# Swapping side chains on a minibinder for a GrpB family protein

The target is a GrpB family protein from the Terrabacteria group, possibly one domain of a longer chain. The site spans strands, loops and neighboring helices, and the binder is a 70-residue design with two helices.

Target sequence: MPTDFFVRINHIGSTSVPNIWAKNIVDILLEVKDYCAMERVKGLLLDHGWRCMNETKKRASFNKGYTDAGFADRVFHLHLRLYGDCDELYFCDYLRRHPEIARDYERLKLSLWKKFEHNRDGYTEAKTDFIKKYTKLGKSEFTGTDRYPKS

Starting binder: MSDEELKRAEKILESLFKEVEALAEERNRLFEEGGEDEEREYFEVAKKMGKVANLYAKVLLLWLEYLVSQ

Co-folded model of the target and the binder:
Amino acid sequence: MPTDFFVRINHIGSTSVPNIWAKNIVDILLEVKDYCAMERVKGLLLDHGWRCMNETKKRASFNKGYTDAGFADRVFHLHLRLYGDCDELYFCDYLRRHPEIARDYERLKLSLWKKFEHNRDGYTEAKTDFIKKYTKLGKSEFTGTDRYPKS
Amino acid sequence: MSDEELKRAEKILESLFKEVEALAEERNRLFEEGGEDEEREYFEVAKKMGKVANLYAKVLLLWLEYLVSQ
């Protein structure tokens, strides 16, 4: 009996960070043990109302709550990962511990939203450098909770 | 988890999902209205949405654990 399919589940992303503006997207990070667990869980999610948006060998993303108002009104995004593929945990943990940096991220997103409203790739690239920087700092500051597996 | 507990978990998940959707709609309305009172209310709604989302994730994991064990 595969009793250890799942490593952890977490609410991540901007809606998990207090006191900043965020789009109405609940991002869930679900980490599983191995590729066998990945395939089993993909099937269960598809059978129970989740729509697969992207899939590779190592990752899949799903959404739920799609409306006729379009793509931006999807409420739940689920990120299915092999355990340890969890940079988003370090990033959002850093923002929770550093409210001033969370405000910087908020300001960046709001400024980029207006500047790049017709250039989705430019919007994504401009955020990526910020996210990489503070994910790296979040990893370097991580000091001994067992919440995030290291290897 | 018994079959009764499975059905209960599914009902809880549906209820939490609908609550998150309703809170998300209220967040949008408060953002669009943009007043000082709406800003404070926005963050109170956002805080509640975060709590409900966390609970949804926990119940989702329990539900998935049951399904894979079958």
């Amino acid at each position: 009996m595969p009793t250890d399919f799942f490593v952890r589940i977490n609410h991540i992303g901007s809606t998990s960070v207090p006191n900043i503006w965020a789009k109405n997207i609940v991002d869930i990070l679900l980490e599983v043990k191995d590729y066998c667990a990945m395939e089993r869980v993909k099937g269960l999610l598809l059978d129970h109302g989740w729509r697969c948006m992207n899939e590779t060998k190592k990752r899949a993303s799903f959404n739920k709550g799609y409306t006729d108002a379009g793509f931006a009104d999807r409420v739940f995004h689920l990120h299915l990962r092999l355990y340890g593929d969890c940079d988003e945990l370090y990033f959002c943990d850093y923002l929770r511990r550093h409210p001033e940096i969370a405000r910087d991220y908020e300001r960046l997103k709001l400024s980029l939203w207006k500047k790049f409203e017709h250039n989705r790739d430019g919007y994504t690239e401009a955020k990526t450098d910020f996210i990489k920087k503070y994910t790296k700092l979040g990893k370097s500051e991580f000091t001994g909770t067992d919440r995030y597996p290291k290897s | 988890m018994s079959d009764e507990e499975l059905k209960r978990a599914e009902k809880i998940l549906e209820s939490l999902f609908k609550e998150v959707e309703a809170l998300a709609e209220e967040r949008n309305r408060l953002f669009e209205e943009g007043g000082e009172d709406e800003e404070r209310e926005y963050f109170e709604v956002a805080k509640k949405m975060g709590k409900v989302a966390n609970l949804y994730a926990k119940v989702l994991l329990l539900w998935l654990e049951y399904l894979v064990s079958q």

Every structure and binding outcome here is computed, and none is measured. Each variant is built from, and compared with, the best design so far, called the incumbent.

## Y42E/L64F/L67F

Problem: How do a glutamate and two phenylalanines fare on the binder's second helix?

Solution: Predicted affinity decreases sharply. Binder Y42 lies against target W21 and hydrogen-bonds to the target's A22 backbone, whereas glutamate only hydrogen-bonds to W21. Binder F64 adds target L30, V41 and L45 to leucine's partners, and F67 stays on target L44. Lost aromatic packing or crowding could be responsible.

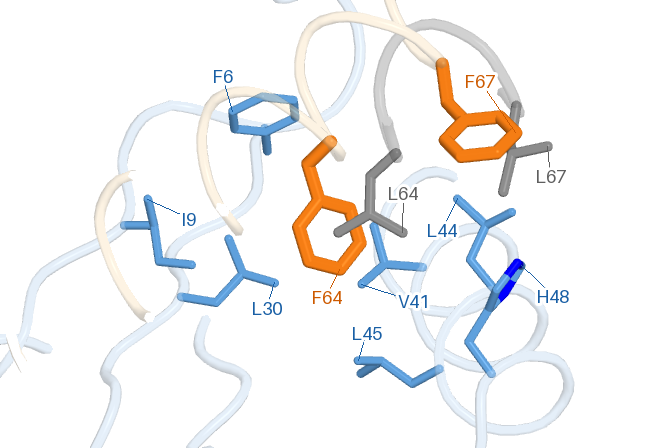
L64F and L67F near target F6, L30, V41, L44 and L45, with old side chains gray, new ones orange and target residues blue. Here and below, any dashes link polar atoms that lie close in one sampled model; a bond that most other predictions lack is treated as absent in the text.

## F31D/F43V/L60G

Problem: What happens when three hydrophobic side chains shrink?

Solution: The set is predicted to be severely damaging, and the binder cannot be placed reliably. Originally, binder F31 rests on target W21, F43 on target N19 and I20, and L60 on target I9. Thinning all these contacts probably removes too much hydrophobic support.

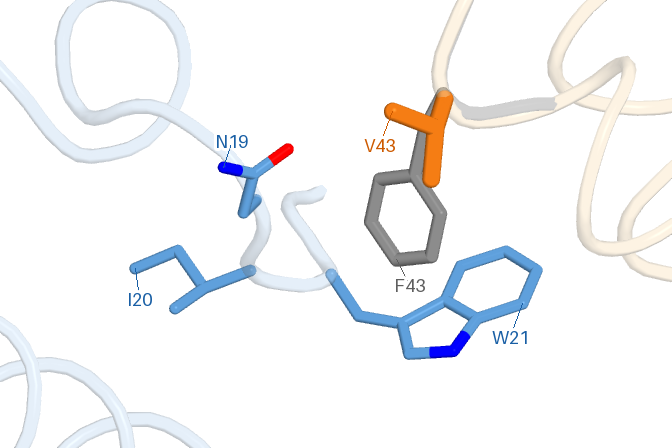
F43V beside target N19, I20 and W21, with the variant laid onto the earlier pose.

## F17K/N54F/L64Y

Problem: What comes of a lysine on the first helix and two rings on the second?

Solution: Predicted affinity decreases. The pose changes, and binder K17 finds no stable partner, whereas phenylalanine meets target K64, G65 and F76. Binder F54 trades a hydrogen bond to target H11 for broader packing, and Y64 hydrogen-bonds to target W50. With the binder repositioned, no single swap can be blamed.

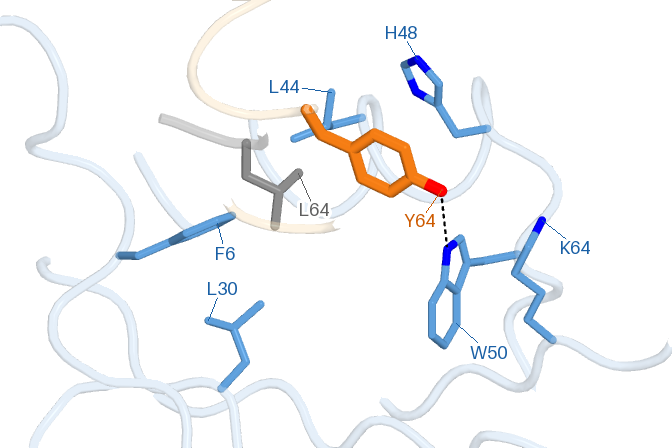
L64Y among target F6, L44, H48 and W50.

## Y42F/F43D/Y56G

Problem: How does the second helix respond to these three aromatic replacements?

Solution: Together they are predicted to be damaging. Binder F42 moves from target W21 to I20, and D43 only grazes target N19. Glycine at binder 56 gives up tyrosine's contacts with target I28, W50 and F76. Losing two rings from largely nonpolar surfaces is a plausible cause.

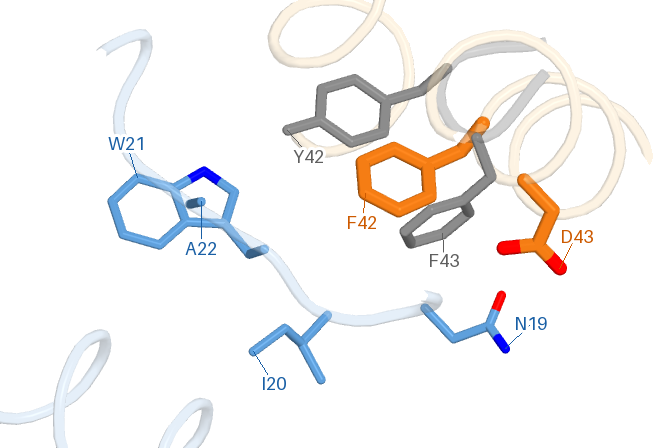
Y42F and F43D beside target N19, I20, W21 and A22.

## F17W/F31Y/Y42F

Problem: What if three aromatics become different aromatics?

Solution: The exchange is predicted to be tolerated, without a gain. Binder W17 keeps target F76 and reaches Y66, T67 and A72. Binder Y31 stays on target W21 and hydrogen-bonds to E106, while F42 loses its bond to the target's A22 backbone. Gains and losses may cancel, and the starting design remains the incumbent.

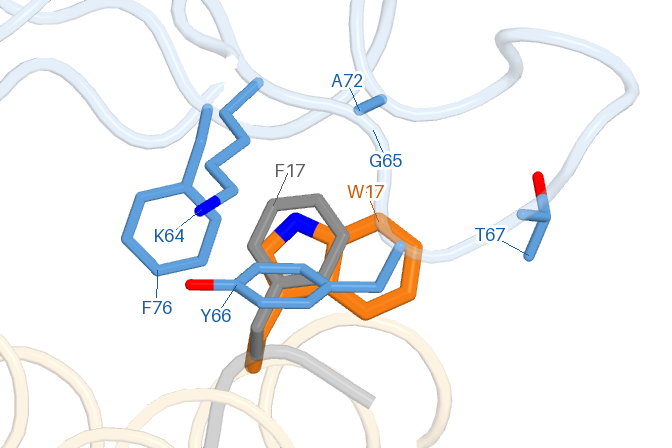
F17W near target Y66, T67, A72 and F76.

## G50A

Problem: Does one methyl group on the second helix matter?

Solution: Predicted affinity is essentially unchanged. Binder G50 skims target H11, and alanine also brushes target T15. Alanine generally suits helices, but these contacts seem too light to matter, and the incumbent stays.

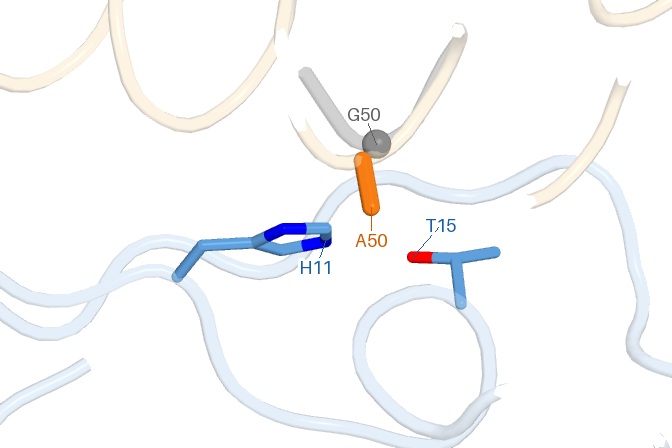
G50A beside target H11 and T15.

## F17S/E39R/G50A

Problem: What do a serine and a charge reversal do alongside that alanine?

Solution: Predicted affinity increases, and this variant becomes the incumbent. Binder S17 leaves target K64 and G65 for Y66 while keeping F76, and binder Y56 gains packing and a hydrogen bond with target Y66. Unlike the unengaged glutamate, binder R39 forms a salt bridge with target E106. G50A alone is neutral, which points toward the other swaps without separating them.

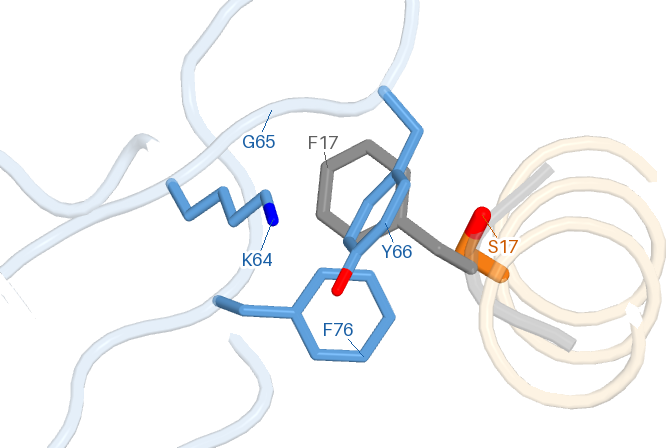
F17S near target K64, G65, Y66 and F76.

## L64Y

Problem: How does this tyrosine fare by itself?

Solution: It is predicted to be damaging. Binder L64 touches target F6, and tyrosine adds target L44, L45 and H48 and a hydrogen bond to W50. However, binder L60 loses target W50. Every variant with a ring at 64 fares worse, suggesting that bulk disturbs the fit even as it adds contacts.

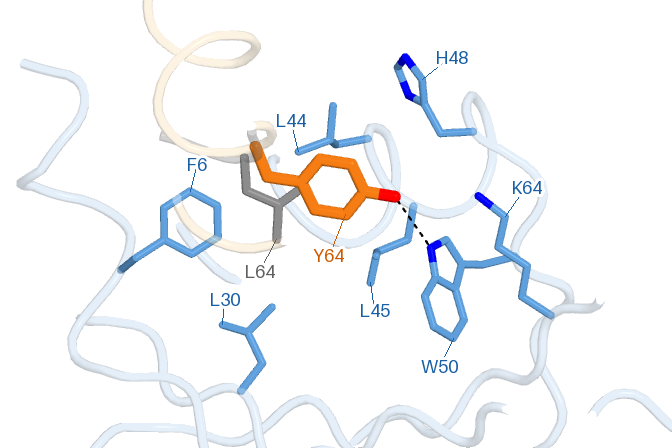
L64Y among target F6, L44, L45, H48 and W50.

## A46G

Problem: What follows from removing a methyl group on the second helix?

Solution: The swap is predicted to be advantageous and joins the incumbent. Binder A46 rests on target P18, while glycine makes no lasting contact. Elsewhere, binder E21 gains a hydrogen bond to the target's Y66 backbone. The helix may settle more comfortably, though the contacts do not establish why.

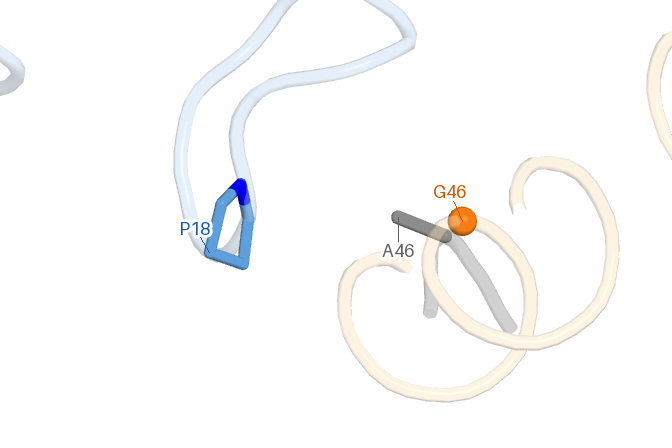
A46G opposite target P18.

## A24G

Problem: What does the same swap do on the first helix?

Solution: It is predicted to be tolerated, leaving the incumbent in place. Binder residue 24 loses its packing against target N24 but keeps its backbone hydrogen bond there, which needs no side chain.

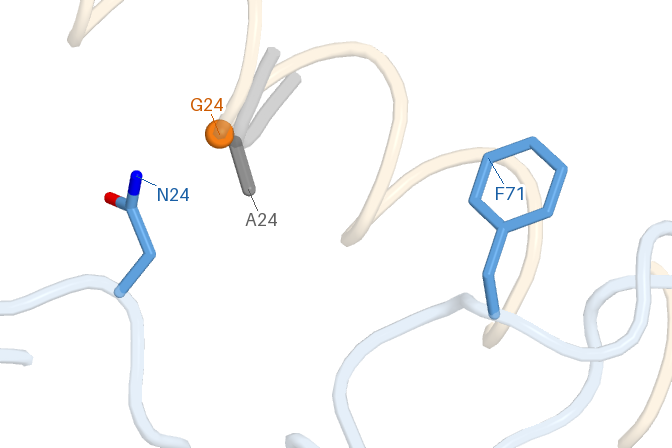
A24G near target N24 and F71.

## R27E

Problem: How does the binder take a charge reversal on its first helix?

Solution: Predicted affinity decreases. Binder R27 hydrogen-bonds to target N24 and the A22 backbone, while glutamate merely rests against N24. Its carboxylate cannot stand in for arginine as a hydrogen-bond donor, which may explain the drop.

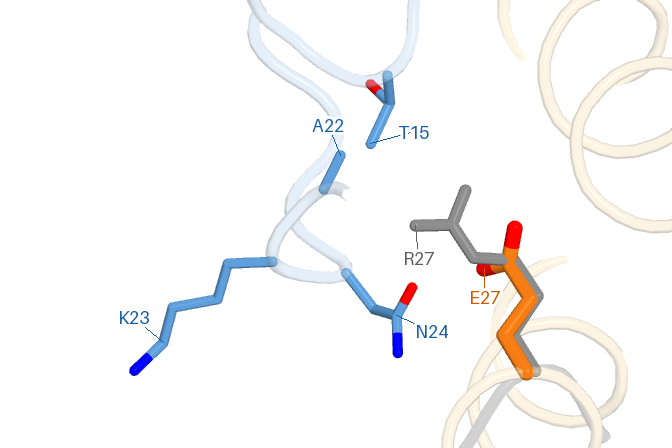
R27E beside target A22, K23 and N24.

## F31M/Y42V/N54H

Problem: What if both rings on target W21 are replaced, along with binder N54?

Solution: The combination is predicted to be damaging. Binder M31 touches target I20 and W21, but V42 abandons target W21 and A22 for N19. Binder H54 exchanges a faint contact with target H11 for one with S151. Reduced aromatic cover of the tryptophan is a possible cause.

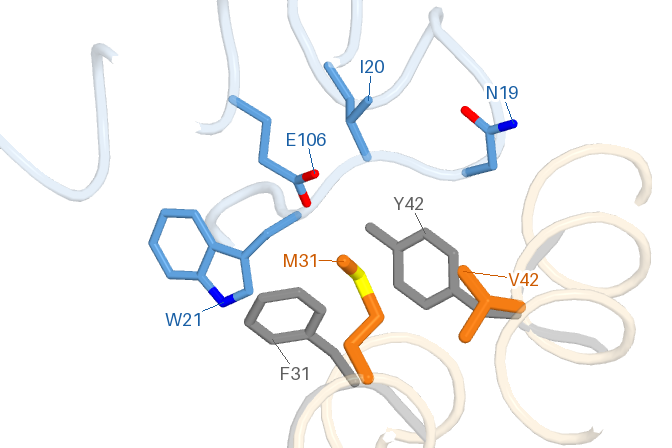
F31M and Y42V near target N19, I20 and W21, with the old binder laid onto the new pose.

## E21V/F43V/M49Q

Problem: What do two valines and a glutamine change?

Solution: Predicted affinity holds level, and the incumbent stands. Binder V21 loses glutamate's hold on target Y66, V43 keeps target N19 but not I20, and Q49 loosens methionine's contact with target T15. Binder R27 also loses its hydrogen bonds, although R39 gains one to the target's N19 backbone, perhaps compensating.

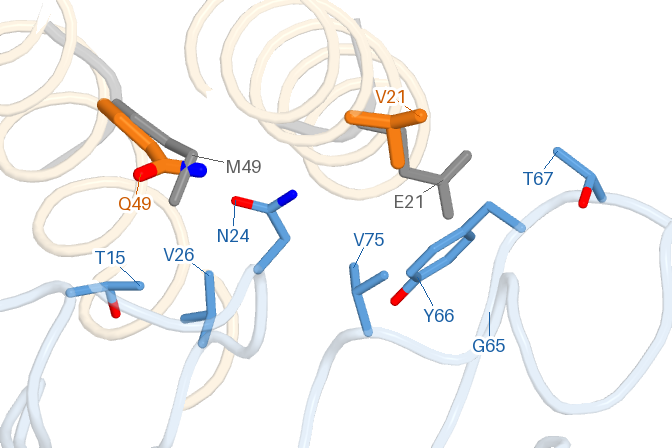
E21V and M49Q near target T15, Y66 and V75.

## F31Y

Problem: What does a hydroxyl at binder position 31 do alone?

Solution: It is predicted to be tolerated, but earns no place in the incumbent. Both rings lie against target W21, and the hydroxyl finds no hydrogen-bond partner on the target this time.

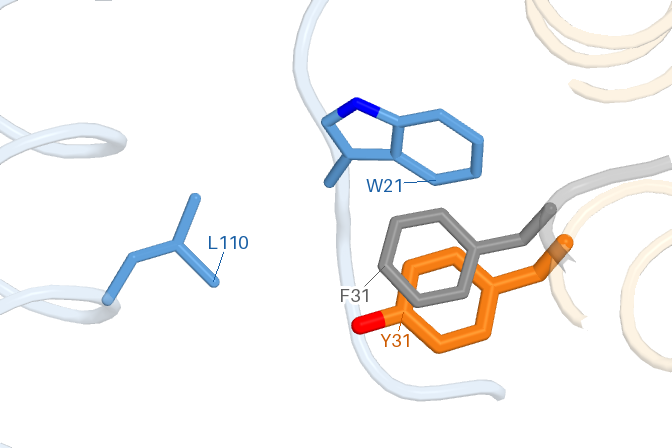
F31Y beside target W21 and L110.

## F31Y/D37E/F43V

Problem: What if that tyrosine comes with a longer acid and a valine?

Solution: Predicted affinity stays about the same, so nothing is carried forward. Binder Y31 keeps target W21, position 37 remains unengaged, and V43 retains only target N19. Binder R27 again loses its bonds as R39 bonds to the target's N19 backbone. This second neutral result with F43V suggests that its ring is dispensable here.

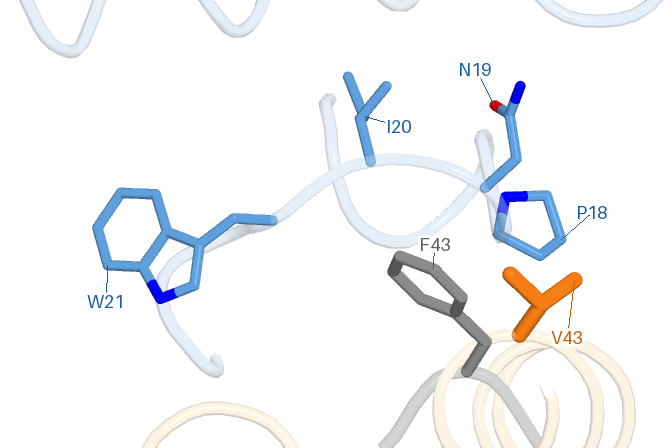
F43V near target P18, N19, I20 and W21.

## R27S

Problem: How does a small, neutral residue fare at binder position 27?

Solution: The swap is predicted to be damaging. Serine scarcely reaches target N24 and loses arginine's bonds to it and to the target's A22 backbone. Since serine and glutamate both fall short, a long donor seems preferable, although other variants retaining R27 lose those bonds without penalty.

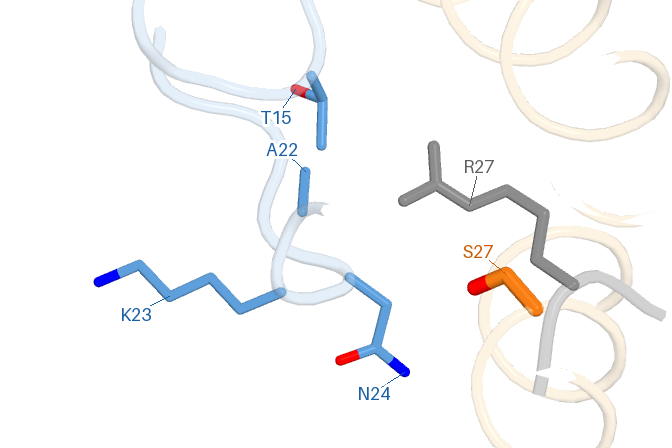
R27S beside target A22, K23 and N24.

## N54R

Problem: What does a long, positive side chain do at binder position 54?

Solution: Predicted affinity is about level, and the incumbent is kept. Binder N54 only brushes target H11 by now, and arginine adds an equally faint contact with target S151. The position appears peripheral.

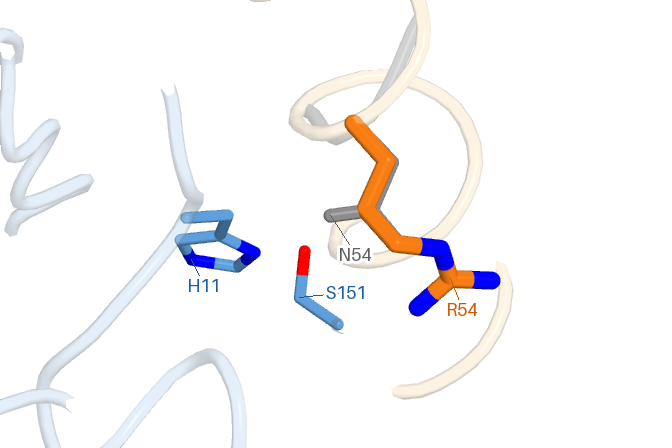
N54R near target H11 and S151.

## V20L

Problem: How does a larger aliphatic residue fare on the first helix?

Solution: It is predicted to be tolerated, with no advantage. Binder L20 keeps valine's contact with target F76 and adds Y66. Binder S17 gains a hydrogen bond to the target's Y66 backbone while E21 loses one, so the changes may offset each other.

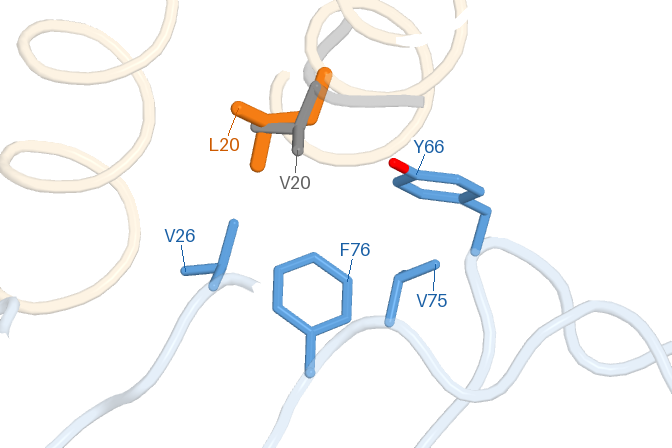
V20L near target Y66, V75 and F76.

## What this target wants from a binder

The best design is F17S/E39R/A46G/G50A, with a confidently modelled interface and higher predicted affinity than the start.

Final binder: MSDEELKRAEKILESLSKEVEALAEERNRLFEEGGEDERREYFEVGKKMAKVANLYAKVLLLWLEYLVSQ

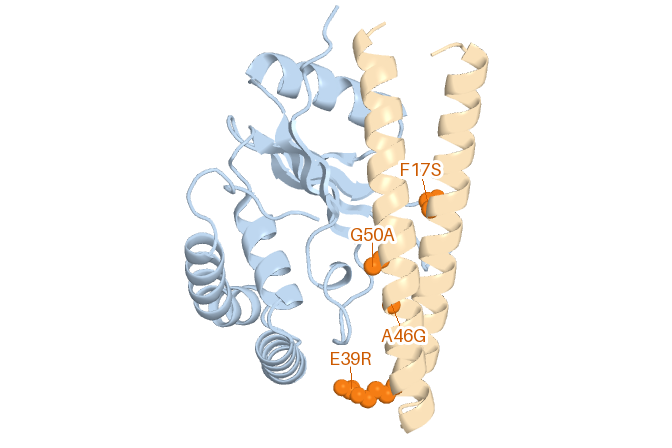
The final complex, with the target pale blue, the binder pale orange and side chains that differ from the start as orange spheres.

The predictions favor a hydrophobic second helix, with binder Y56 on target I28, Y66 and F76, L60 on target I9 and W50, and L61, L64 and V68 on target F6. They also favor aromatics at binder 31 and 42 near target W21, though that evidence comes mostly from combined swaps.

Single swaps support arginine at binder 27, facing target A22 and N24, glycine at 46, and leucine over tyrosine at 64. Binder S17 and R39 are favored only as part of a set, and R39's salt bridge is not evident in the final model. Binder positions 20, 24, 43, 50 and 54 allow some variation.

The predictions argue against rings at binder 64, glutamate or serine at 27, and stripping several large hydrophobic side chains at once.